The target is a histidine phosphatase family protein from Actinomycetota, and the sequence used here may be a single domain of it. Its site combines a strand available for backbone pairing with neighboring helices and loops, where nonpolar side chains lie among several arginines.

Target sequence: MIELVGTPRNHLLWLVRHGESTWNALGRVQREVAHPPLTARGTTQAYAAGYALRDRKINRIVCSDAVRARQTAQAMATVLGVRTTVDERLRERGWRRTGTLADADSHRPARLEDPSERVRLVLFDLAAMDGSTAVVTHGDIVCAILDMLHARDATTRQWRSGTDVPNGSVVVVNLRRLSRLVEFP

Starting design, a 94-residue minibinder: MSEIMDKLFDALIKRFEEEEDDDSVAVIFVLDPPPKPLKELLEKYEGTDDDPEEVLDKFLELWKKTDLYKEKMKKMPGETSKKVKVFPFFTGAS

The binder's first strand pairs with target V170 and V172, while its first helix lies across target L12, W14, R54 and R56. A later loop and the second strand reach the region around target W159. All structures and outcomes described here are computed predictions that no measurement has verified. Each design is compared with the incumbent, the best design up to that point.

F9Q, in the binder's first helix, is predicted to weaken binding. The phenylalanine rests against target R56, whereas the glutamine only grazes it, although binder T91 picks up a contact with target A52. An aromatic ring offers an arginine a broad surface, which a flexible amide probably cannot replace. The starting design remains the incumbent.

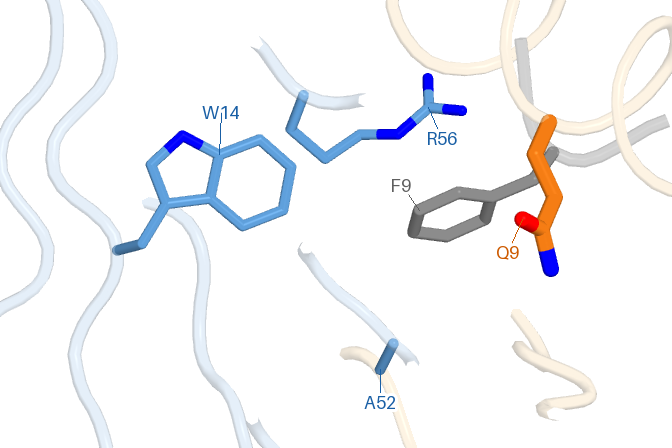
F9Q, with the old side chain in gray, the new one in orange, and target W14, A52 and R56 in blue. Here and below, any dashes link polar atoms that lie close in one sampled model; the text follows the consensus of the predictions, so the two can differ.

F9D, at the same position, is computed to be strongly unfavorable. An aspartate might seem a natural partner for target R56, but this design has no reliably modelled pose, so its contacts cannot explain the result. Removing the ring and placing a charge near a largely nonpolar surface is a plausible cause. F9 stays.

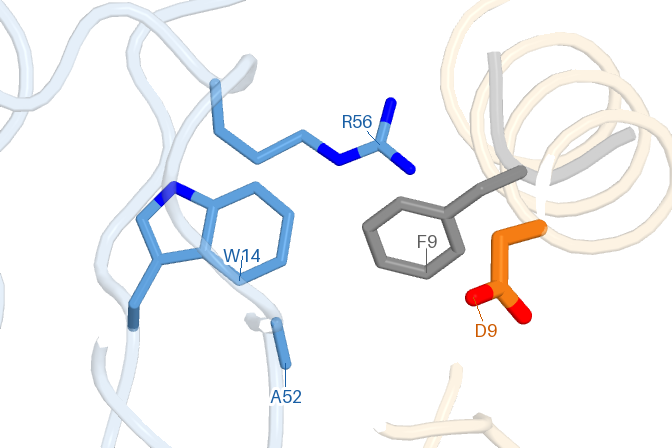
F9D beside target W14, A52 and R56.

With M1S, at the binder's N-terminus, predicted affinity increases. Methionine lies against target Y51 and R54, and serine keeps only the contact with Y51. A small polar residue may suit a chain end better than a long nonpolar one, but the contacts do not account for the gain. M1S is carried forward in the new incumbent.

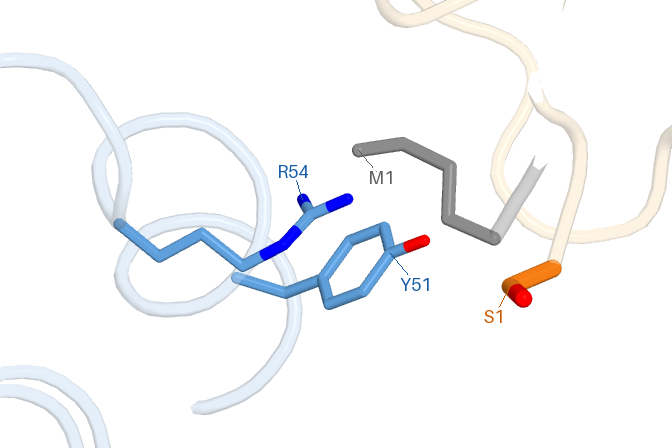
M1S beside target Y51 and R54.

T80I, in the loop before the binder's second strand, leaves predicted affinity about the same. Threonine touches target Q158 and W159, while isoleucine meets target L146 instead, and binder V84 loses its contact with W159. One patch of packing seems to be traded for another, and the change is not kept.

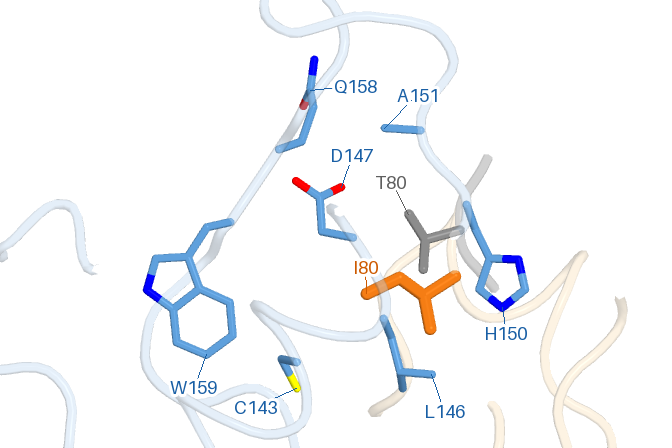
T80I among target residues including L146, H150, Q158 and W159.

F16L, in the first helix, is computed to be roughly neutral. The ring spans target L12, V172 and V173. Leucine reaches only V172, but binder S24 now meets V173. A smaller hydrophobic side chain appears adequate here, perhaps helped by that compensation. The incumbent retains F16.

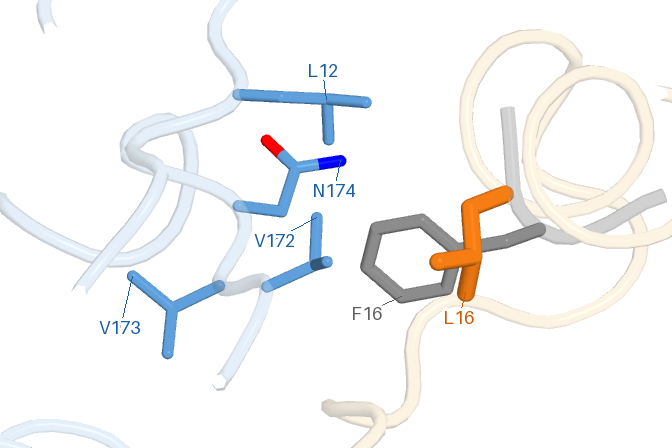
F16L with target L12, V172, V173 and N174.

I13F, one helical turn earlier, is disfavored by the calculation. Isoleucine sits against target W14, and phenylalanine keeps that contact while extending to target V172. Meanwhile, binder F9 loses target L53 and binder F16 loses target V173. The larger residue probably disturbs its neighbors on the same helical face, and I13 is kept.

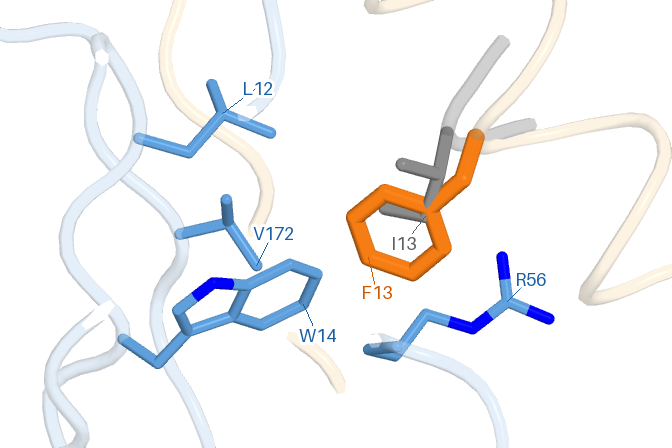
I13F with target L12, W14, R56 and V172.

G78Y, in the loop before the second strand, makes little difference to predicted binding. Neither glycine nor tyrosine holds a lasting contact with the target, so the added ring has no evident partner. Elsewhere, binder K72 gains a salt bridge to target D164 and binder V84 parts from target W159, effects that may cancel. The incumbent stands.

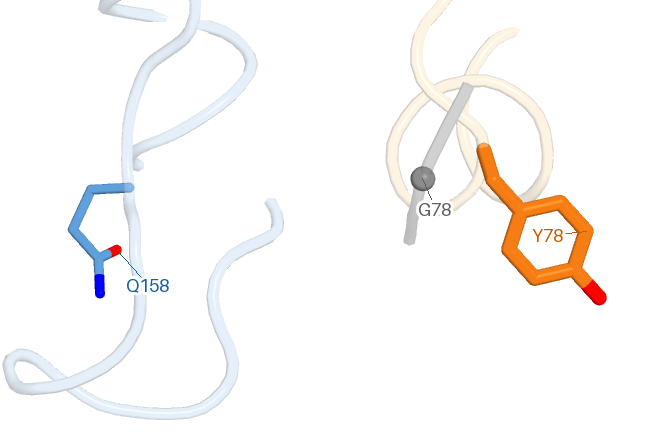
G78Y near target Q158.

The F16S design is expected to be a weaker binder. Serine makes no persistent contact where phenylalanine covers target L12, V172 and V173. Since leucine is tolerated, this position seems to need nonpolar bulk, though not necessarily an aromatic ring. F16 is again retained.

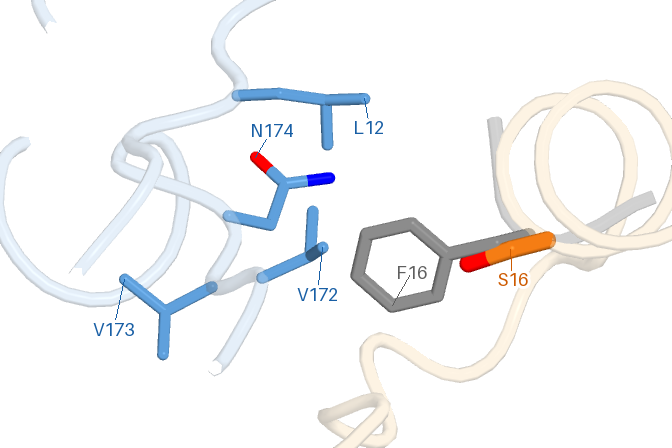
F16S with target L12, V172, V173 and N174.

With I13W, predicted affinity decreases. Tryptophan reaches beyond isoleucine's partner, target W14, to touch L12, R56 and V172 as well, and binder D6 gains a hydrogen bond to target Y51. However, binder F9, F16 and E17 lose their packing against target L53, V173 and L12, respectively. As with phenylalanine, a large ring at position 13 appears to gain its contacts at the expense of the rest of the helix. The change is dropped.

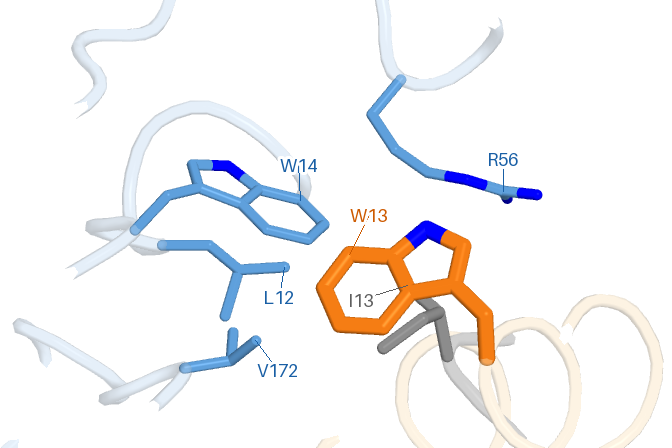
I13W with target L12, W14, R56 and V172.

F9R is predicted to weaken binding greatly. In the incumbent, F9 nestles against target A52 and L53. Arginine instead brings a positive charge close to target R54, and the binder shifts. Binder D23 gains a salt bridge to target R177 and binder V27 meets target W159, while binder F16 loses target V173. Repulsion probably compounds the loss of the ring, which none of the polar replacements makes up for. F9 stays.

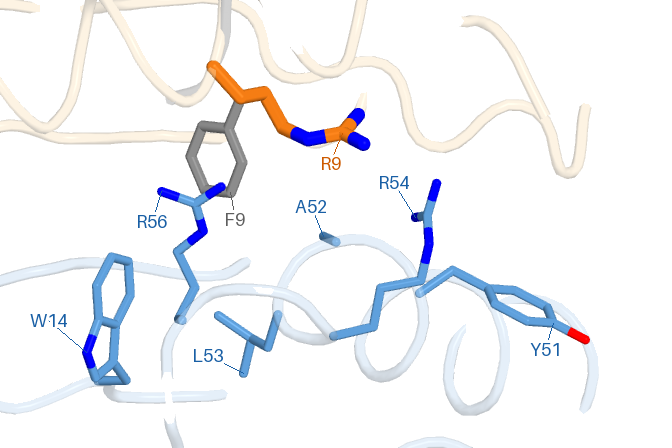
F9R among target W14, Y51, A52, L53, R54 and R56.

V84Y, in the binder's second strand, is favored by the calculation. Both side chains lie against target W159, but tyrosine presumably offers the indole a broader surface. The gain may also be partly indirect: binder S1 forms a backbone hydrogen bond to target Y51, and binder A26 and V30 settle against target V172 and A52, respectively. The incumbent becomes M1S/V84Y.

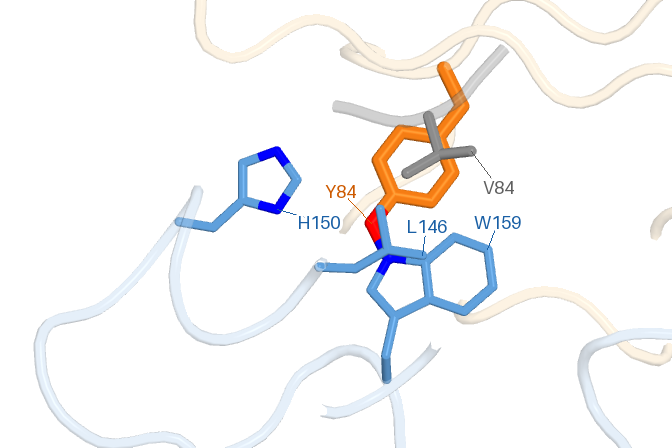
V84Y with target L146, H150 and W159.

I28Y, in the first strand, is computed to be highly unfavorable. The isoleucine pairs its backbone with target V170 and lays its side chain on target V172. Tyrosine does neither and touches target P166 instead. The binder moves, with its V25 now pairing with target V172 and its S1 losing the hydrogen bond to target Y51. The ring is probably too bulky for the original strand alignment, so I28 is kept.

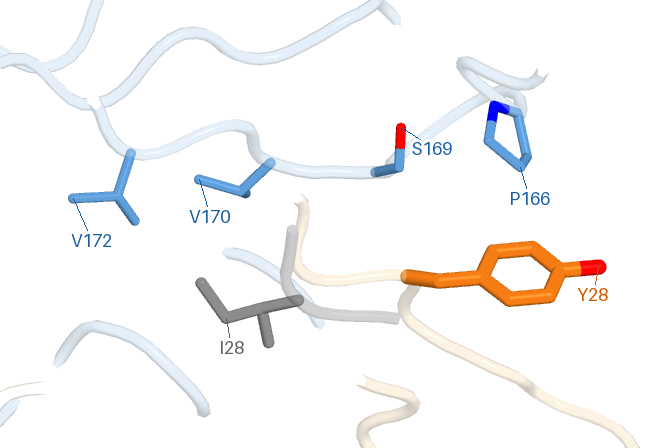
I28Y with target P166, S169, V170 and V172.

E79F, in the loop before the second strand, is predicted to strengthen binding. Glutamate only brushes target Q158, whereas phenylalanine fits against target L146 and T163, likely covering nonpolar surface that a carboxylate suits poorly. Binder D23, V25 and K83 also gain packing against target L149, V173 and H150, respectively. These gains apparently outweigh the loss of backbone hydrogen bonds at binder S1 and D22, and of the contact between binder I28 and target V172. The incumbent becomes M1S/E79F/V84Y.

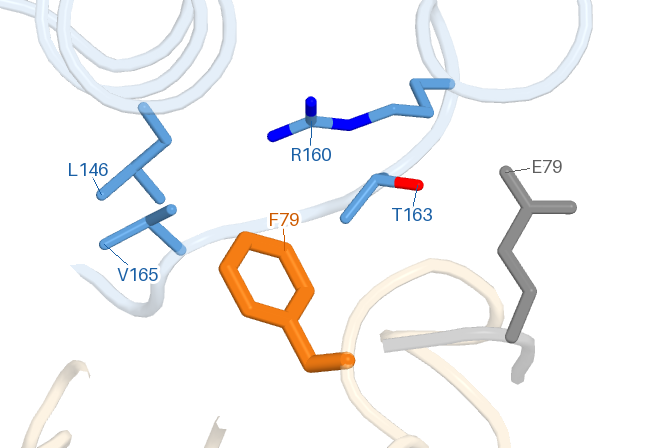
E79F, with the old binder laid onto the new pose, beside target L146, R160, T163 and V165.

D22E, in the loop leading into the first strand, leaves predicted affinity essentially unchanged. Aspartate forms salt bridges with target R177 and R180. Glutamate keeps the bridge to R180, lies against both arginines and makes a backbone hydrogen bond to R177. Either acid seems to suit this basic patch, and the incumbent keeps D22.

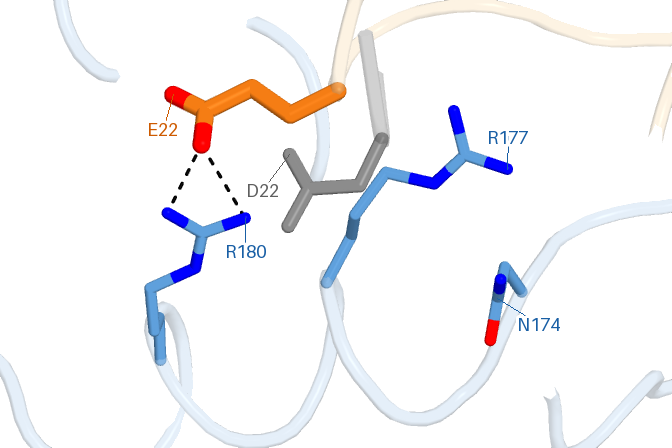
D22E with target N174, R177 and R180.

The D23V design, altered at the adjacent position, is expected to be a weaker binder. Aspartate sits against target L149, H150 and R177, with a backbone hydrogen bond to H150. Valine is left with a backbone hydrogen bond to R177 as the binder repositions. Some contacts form along the first helix, but binder D22 loses its salt bridge to R177 and binder V25 leaves target L146. A branched nonpolar residue may be unable to support the same loop shape, and the change is not adopted.

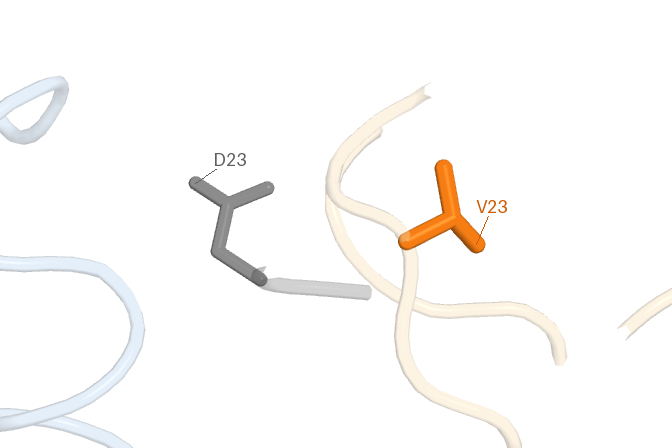
D23V, with the old binder laid onto the new pose and no target residue near enough to be drawn.

The best design overall is M1S/E79F/V84Y. It is expected to be a much stronger binder than the starting design, and its interface is modelled with confidence. In this complex, binder Y84 lies against target H150 and hydrogen-bonds to it, so the tyrosine's partner appears to depend on its surroundings.

Final sequence: SSEIMDKLFDALIKRFEEEEDDDSVAVIFVLDPPPKPLKELLEKYEGTDDDPEEVLDKFLELWKKTDLYKEKMKKMPGFTSKKYKVFPFFTGAS

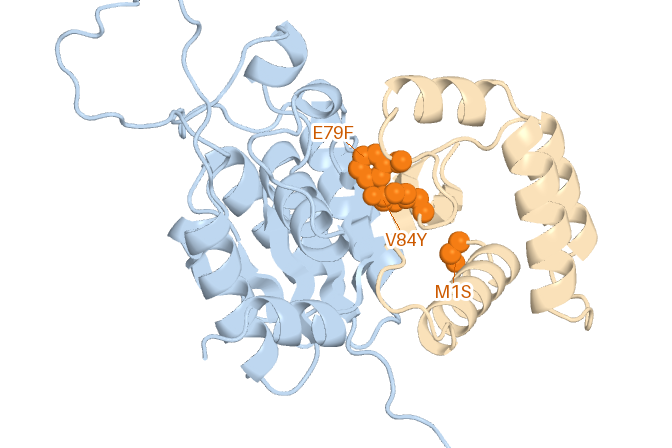
The whole final complex, with the target in pale blue, the binder in pale orange and the side chains of M1S/E79F/V84Y as orange spheres.

The predictions favor a binder that pairs a strand with target V170 and V172, through its own A26 and I28, and supports that strand with well-fitted nonpolar side chains. Along the first helix, they favor phenylalanine at position 9 against target L53 and R56, isoleucine at 13 against target W14, and phenylalanine or leucine at 16 over target V172. Aromatic residues are preferred at binder positions 79 and 84, where they reach target L146, T163 and H150, while extra bulk at 78 or 80 brings no computed benefit.

At the polar margins, the predictions favor serine over methionine at binder position 1, either acid at 22 facing target R177 and R180, and aspartate over valine at 23. They disfavor polar or charged residues at 9, serine at 16, and large rings at 13 or 28, where added size appears to disrupt neighboring packing or the strand pairing itself.